Q: The target is a glyoxalase from Actinomycetota: MWPTLVYADARAAVDFLVKAFGFVEKALYADGDVVAHAQLDWPGGGGIMLGSPRADSSIAGLPPGVGSVYVVVDDADGLHDRAVAAGAVITQGLRDEDYGSRGFTCRDPEGVFWSFGTYGGE

The starting minibinder is: GPVRLTFAEVGQFMLDYFDDLEAGRVSDAPVAEWSPEDRRDYRAARRLVKRSKRAGKSNREIARLVFSTFPDFFIFHLSNLLIDYLRARQ

Predicted structure:
Amino acid sequence: MWPTLVYADARAAVDFLVKAFGFVEKALYADGDVVAHAQLDWPGGGGIMLGSPRADSSIAGLPPGVGSVYVVVDDADGLHDRAVAAGAVITQGLRDEDYGSRGFTCRDPEGVFWSFGTYGGE
Amino acid sequence: GPVRLTFAEVGQFMLDYFDDLEAGRVSDAPVAEWSPEDRRDYRAARRLVKRSKRAGKSNREIARLVFSTFPDFFIFHLSNLLIDYLRARQ
């Protein structure tokens, strides 16, 4: 899966997502202050794409900071501590769910929701 | 490591890549594995770059035209060719 997100400050968003969640930056293409495209890989497969708002984008109606992404992880506790240390705002604390998942939910600096859990979505 | 490029740099690398391809210094063998539609976009992007250079457009303008004309092709295919090209030169 490759969710596509829009950020008002896309350069800062790339740096935060790498630091807080462990995404691996693959590429970033910019025209001045506008990030036309950036790709962040998730270790083990998939990733996200993101950029600055652009009037000529196929998703031009998507406001910056809107989104909710669920990511399957092996170590929710370690990721939780990393995300808090990087400044993520926890909206649902680390906990075990009845359906056999351990996880948490947070928001990045522009308000995108990120949920991390051990449930694989079977 | 990550590849961070301005549009001026993207434009220059596309020009260098296609010049090297024409001279036989690099291969576009991976393009043979692409869909017919993606191969057509590749050829169209190559022509757009050459025409824009002859018309005197800057490297930044060339990159912007390719991205606006072929955004999905740029993101999923051309970017990977350029990344491979850049890394091979380092």
């Amino acid at each position: 899966m490759w969710p596509t997100l829009v950020y008002a400050d896309a350069r800062a968003a790339v740096d935060f997502l790498v630091k807080a969640f462990g995404f691996v930056e693959k590429a970033l293409y910019a025209d001045g202050d506008v990030v036309a495209h950036a790709q962040l890989d998730w270790p083990g497969g998939g990733g996200i794409m993101l950029g600055s708002p652009r009037a000529d984008s196929s998703i031009a109606g998507l406001p910056p900071g809107v989104g909710s992404v669920y990511v399957v992880v092996d170590d929710a506790d370690g990721l939780h501590d990393r995300a808090v240390a990087a400044g993520a705002v926890i909206t649902q604390g680390l906990r075990d769910e009845d359906y056999g998942s351990r996880g948490f939910t947070c928001r990045d600096p522009e308000g995108v929701f990120w949920s991390f859990g051990t449930y694989g979505g079977e | 490591g990550p590849v961070r490029l301005t549009f001026a740099e993207v434009g220059q690398f596309m020009l260098d890549y296609f010049d090297d391809l024409e001279a036989g210094r690099v291969s576009d063998a991976p393009v043979a594995e692409w869909s017919p539609e993606d191969r057509r976009d590749y050829r169209a992007a190559r022509r757009l770059v050459k025409r824009s250079k002859r018309a005197g457009k800057s490297n930044r303008e060339i990159a912007r035209l390719v991205f606006s004309t072929f955004p999905d092709f740029f993101i999923f295919h051309l970017s990977n060719l350029l990344i491979d090209y850049l890394r091979a030169r380092q």

A: All structures and binding effects here are computed estimates that await experimental confirmation.

Q: Is the variant with binder mutations T6L and F7P predicted to be the better binder?

A: No, it is predicted worse than the start, with no reliable pose. Binder Thr6 only grazes target Ala30, but binder Phe7 makes a backbone hydrogen bond to it and packs against target Ala30, Asp31 and Ala36. Proline lacks an amide hydrogen and may disrupt that pairing.

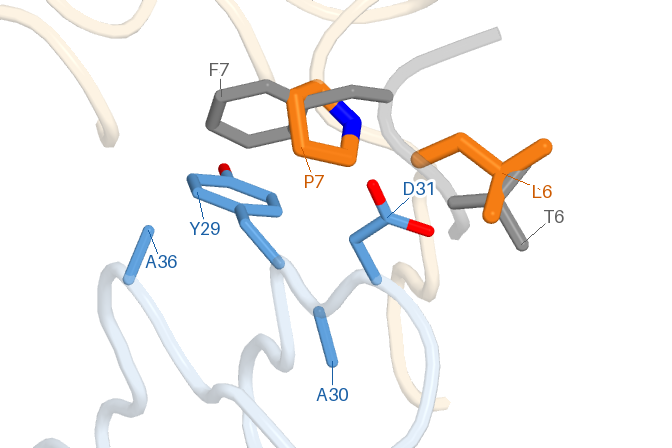
F7P and T6L near target Tyr29, Ala30, Asp31 and Ala36, with old side chains gray, new ones orange and target residues blue. Each close-up shows one of several predicted models, with close polar atoms joined by dashes; the text follows the consensus of the predictions, so the two can differ.

Q: Do V3E and S79E hurt predicted binding?

A: Yes, it suffers, and the binder's placement becomes uncertain. Binder Val3 pairs its backbone with target Lys26 and Leu28, while binder Ser79 hydrogen-bonds to target Tyr29, where a longer, charged glutamate may fit poorly.

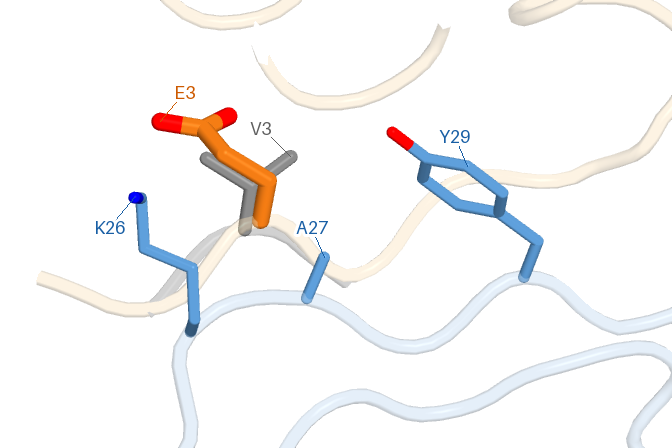
V3E beside target Lys26, Ala27 and Tyr29.

Q: Categorise V10F with S52A: affinity-enhancing, reducing or neutral.

A: Predicted affinity-enhancing, making this the best design so far. Binder Val10 hardly reaches target Tyr29, whereas the larger Phe10 packs against it, a plausible source of the gain. Binder position 52 has no lasting target contact either way, though alanine could steady its helix.

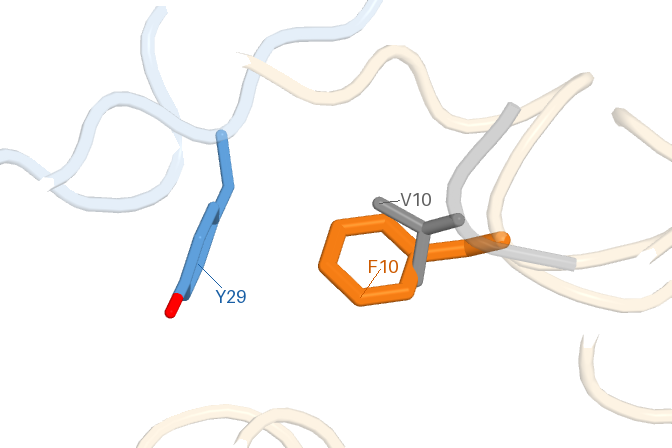
V10F beside target Tyr29.

Q: Building on that, sort F10L with F67W: stronger binder, weaker or no change.

A: A far weaker binder, by prediction. Leucine at binder position 10 loses the packing on target Tyr29, while binder Trp67 touches target Ala36 and Arg54 as phenylalanine does. That points toward the lost ring, although tryptophan's bulk may also cost something.

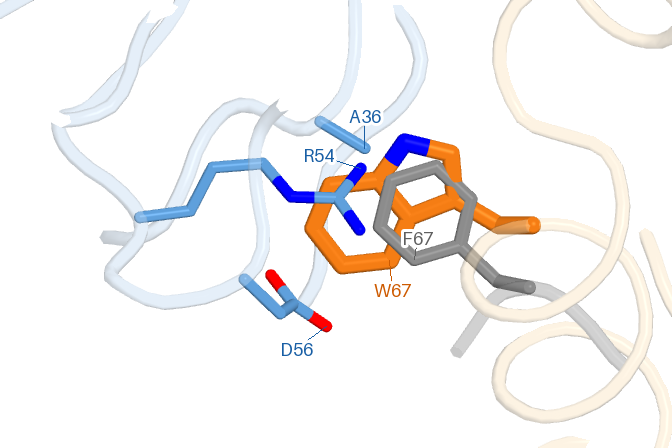
F67W near target Ala36, Arg54 and Asp56.

Q: Are F67Y and F76I bad news for binding?

A: Yes, the prediction is worse. Binder residue 67 trades target Arg54 for Tyr29, and binder residue 76 trades target His37 for Trp2. The pose shifts and binder Arg64 loses its salt bridge to target Asp31, but no single cause stands out.

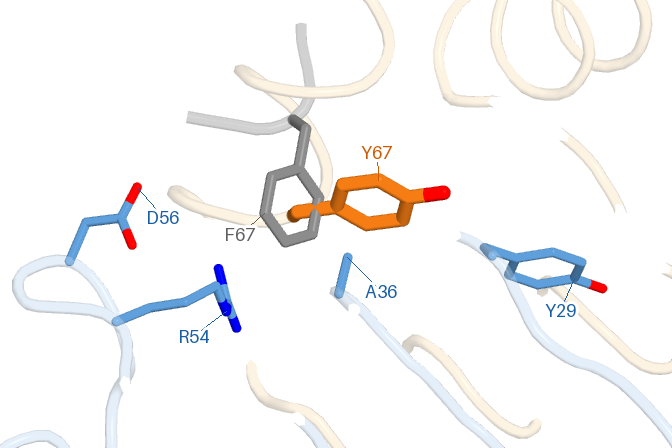
F67Y among target Tyr29, Ala36, Arg54 and Asp56.

Q: Would you expect F7L with S79V to destabilise the complex?

A: Yes, I expect a large destabilisation. Binder Leu7 keeps phenylalanine's contacts in a shifted pose, while binder Val79 still touches target Tyr29 but cannot hydrogen-bond to it. The missing hydroxyl seems the likelier cause.

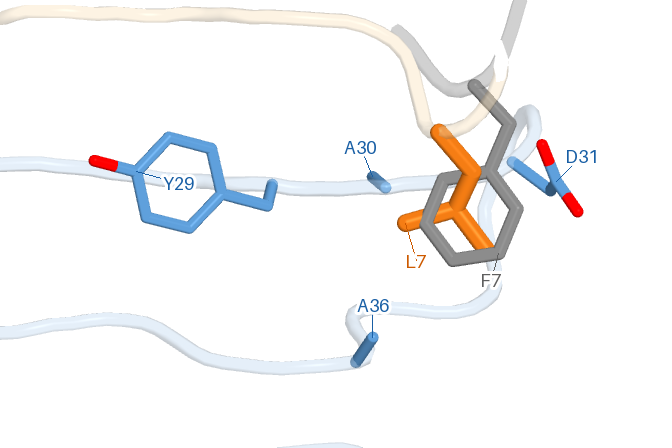
F7L near target Tyr29, Ala30, Asp31 and Ala36.

Q: Is the F7D, F10P variant predicted to bind better?

A: No, far worse, without a dependable pose. The binder loses two rings that cover target Tyr29, Ala30, Asp31 and Ala36. Aspartate may also repel that Asp31, and proline may distort the binder's first helix.

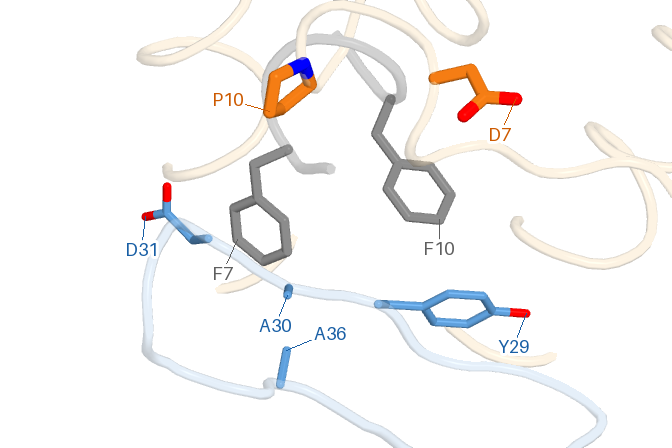
F7D and F10P laid onto the earlier pose, near target Tyr29, Ala30, Asp31 and Ala36.

Q: Before I order G11A with K57A, does it hurt binding?

A: No, it is predicted to help greatly and becomes the best design so far. Neither position touches the target steadily, before or after, so the effect looks indirect: alanine may stabilise the first helix better than glycine. The pose shifts, bringing binder Leu5, Phe7 and Phe67 against target Tyr29.

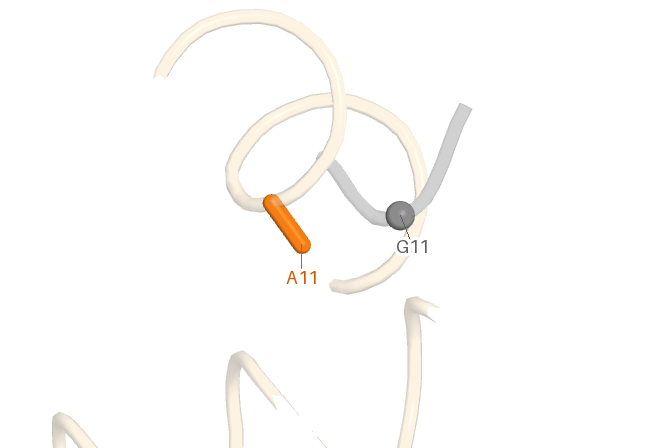
G11A, with no target residue close enough to draw.

Q: With those carried forward, how would you categorise F10Q plus F76E?

A: Strongly affinity-reducing in the prediction, with no trustworthy placement. Binder Phe10 rests on target Tyr29, and binder Phe76 on target Trp2, Gln39 and Met49. These flexible polar replacements probably suit such largely hydrophobic surfaces poorly.

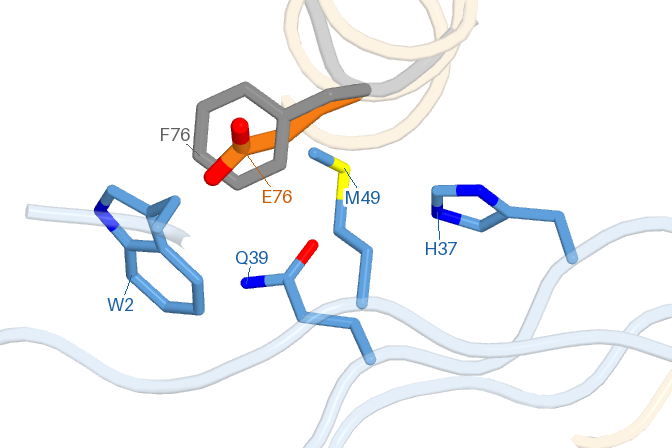
F76E near target Trp2, His37, Gln39 and Met49.

Q: Which bin takes V3E with F7M: stronger, weaker or unchanged?

A: Weaker, as modelled. Binder Glu3 keeps the backbone bonds to target Lys26 and Leu28, and binder Met7 keeps most of phenylalanine's packing, apart from target Tyr29. The contacts explain little, though glutamate generally favors a strand less than valine does.

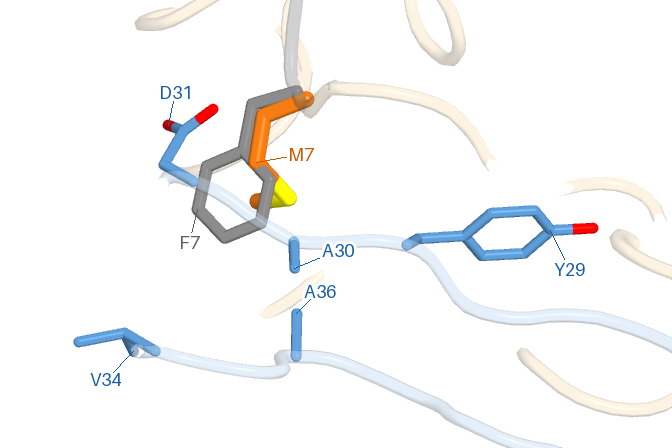
F7M near target Tyr29, Ala30, Asp31 and Ala36.

Q: Is F7L with A63S bad news for binding?

A: Neither good nor bad: it is predicted about the same and is not kept. Binder Leu7 loses target Ala36 but holds the other contacts, and binder position 63 stays without a steady partner. Leucine seems tolerable, adding suspicion to S79V in the earlier pair.

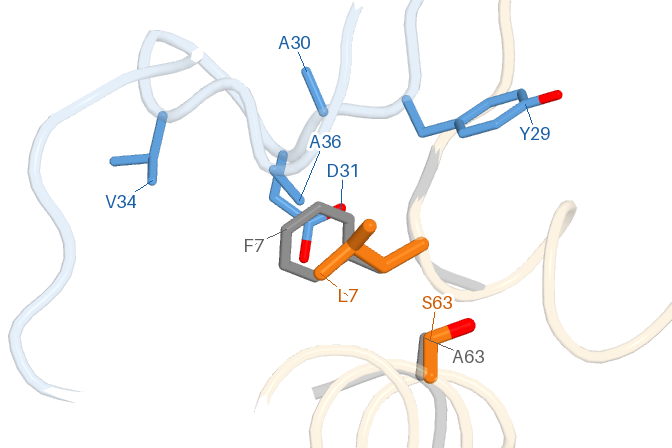
F7L and A63S with target Tyr29, Ala30, Asp31 and Ala36.

Q: Should F7D with N80H be expected to destabilise the complex?

A: Yes, it is likely destabilised. Binder Asp7 gives up packing on target Tyr29, Ala30 and Ala36 and sits close to target Asp31, where like charges probably repel. Binder residue 80 also switches its hydrogen bond from target Lys26 to Gln39.

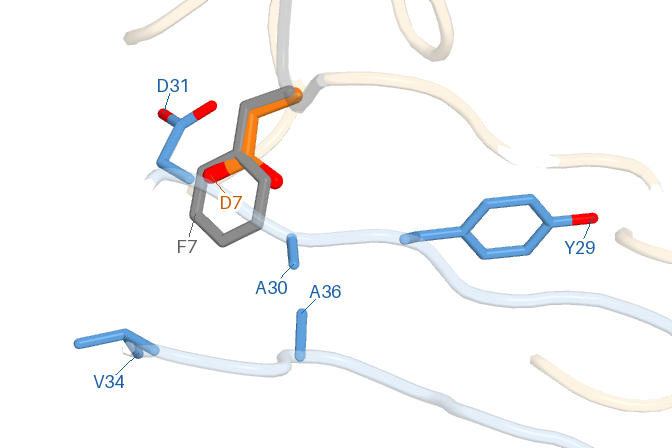
F7D beside target Tyr29, Ala30, Asp31 and Ala36.

Q: Is I75T with S79Y predicted to be the better binder?

A: No, predicted far worse, and no convincing pose emerges. Threonine offers less nonpolar surface where binder Ile75 meets target His37, and tyrosine may be too bulky where binder Ser79 bonds to target Tyr29.

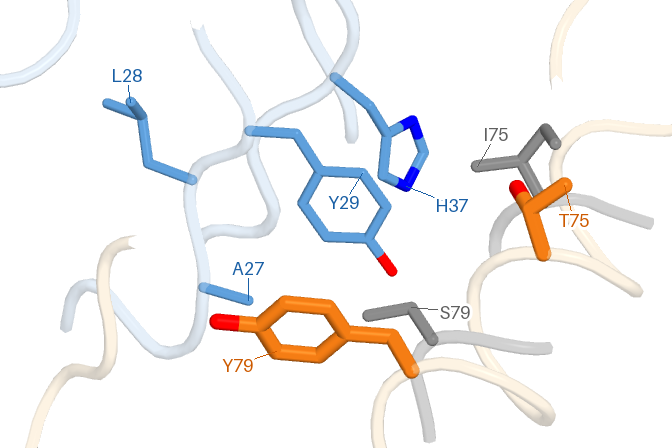
S79Y and I75T near target Ala27, Leu28, Tyr29 and His37.

Q: Do F73Y and F76H hurt binding?

A: No, they are predicted essentially neutral and are left behind. Binder residue 73 moves from target Met49 to Trp2. Binder His76 retains phenylalanine's packing on target Trp2, Gln39 and Met49 and adds a hydrogen bond to that glutamine, suggesting a polar ring can serve here.

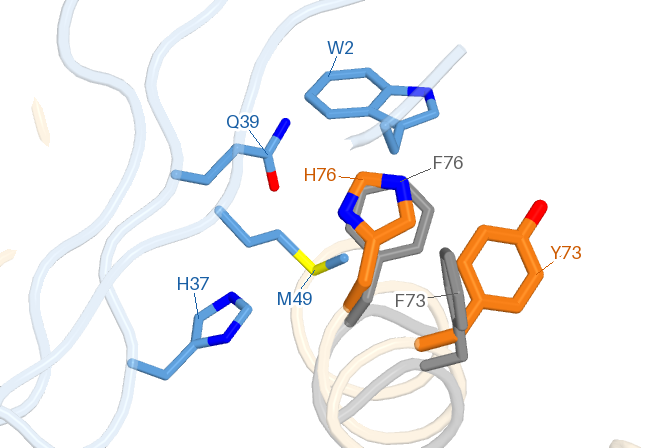
F76H and F73Y near target Trp2, His37, Gln39 and Met49.

Q: Categorise F7E with F67I: enhancing, reducing or neutral.

A: Sharply reducing for computed affinity. Binder Glu7 loses packing on target Tyr29 and Ala30 and puts negative charge beside target Asp31. Binder Ile67 only brushes the surface, whereas phenylalanine packs against target Tyr29 and Ala36. Both changes plausibly contribute.

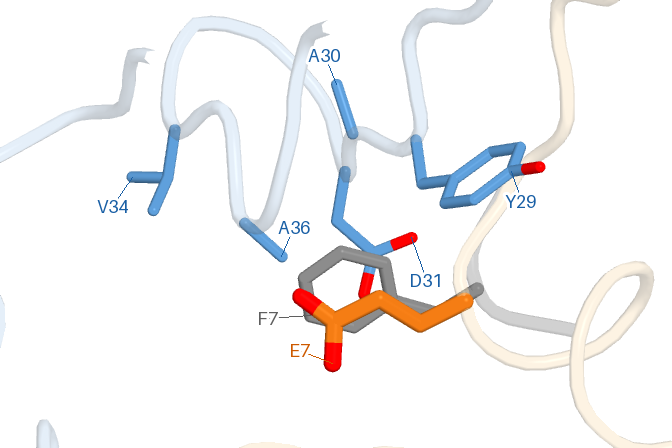
F7E near target Tyr29, Ala30, Asp31 and Ala36.

Q: Sort G1S with F73S: stronger, weaker or no change.

A: A stronger binder, by prediction, and now the best design so far. Binder position 1 has no stable target contact either way, and serine at 73 gives up packing on target Met49. The contacts do not explain this gain.

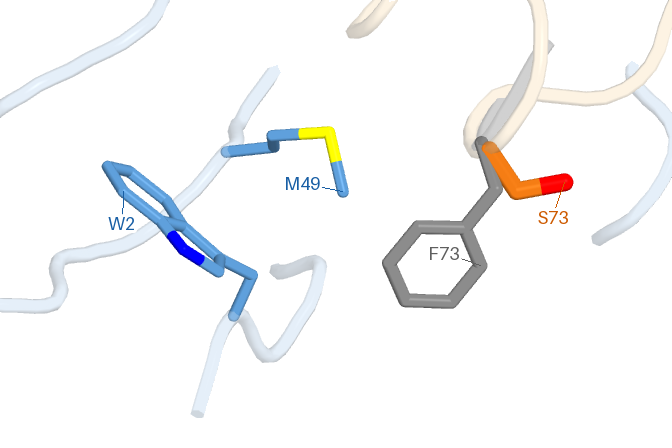
F73S near target Trp2 and Met49.

Q: On that background, are F7A and I75S bad news?

A: Yes, predicted binding is far worse. Binder Ala7 keeps the backbone bond to target Ala30 but stops packing on it and on target Ala36, while binder Ser75 scarcely reaches target His37, isoleucine's partner. Both side chains are probably too small.

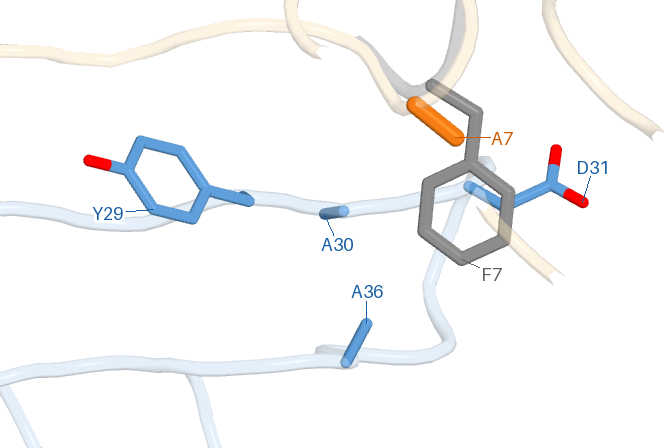
F7A near target Tyr29, Ala30, Asp31 and Ala36.

Q: Which design is best overall?

A: The one carrying G1S, V10F, G11A, S52A, K57A and F73S, predicted to bind far better than the start: SPVRLTFAEFAQFMLDYFDDLEAGRVSDAPVAEWSPEDRRDYRAARRLVKRAKRAGASNREIARLVFSTFPDSFIFHLSNLLIDYLRARQ

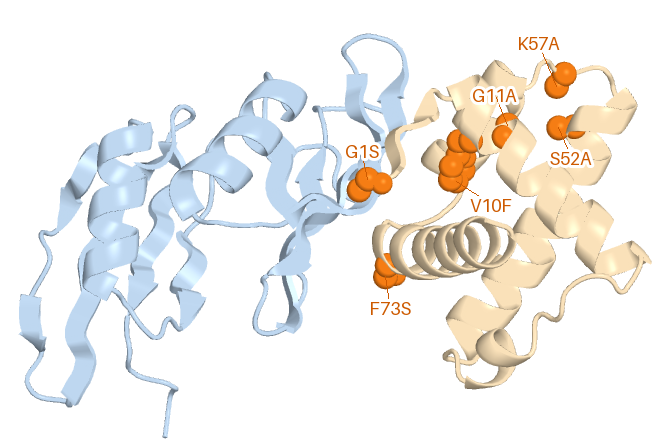
The final complex, with the target pale blue, the binder pale orange and side chains that differ from the start as orange spheres.

Q: What does this target want from a binder?

A: The predictions favor a binder strand whose Val3 and Leu5 pair backbones with target Lys26, Leu28 and Ala30. Around target Tyr29, they favor binder Leu5, the rings of Phe10 and Phe67, and a small hydrogen-bonding Ser79. Binder position 7 suits a sizeable hydrophobe such as phenylalanine or leucine, 75 an isoleucine against target His37, and 76 a ring over target Trp2, Gln39 and Met49. Binder Arg60 and Arg64 complement target Asp31, and helix-friendly alanines outside the contacts may help.

They disfavor acid near target Asp31, proline in the binder's first helix, shrinking its hydrophobes at 7, 10, 67 and 75, and replacing its Ser79. Because the mutations come in pairs, each preference at a single position remains an inference.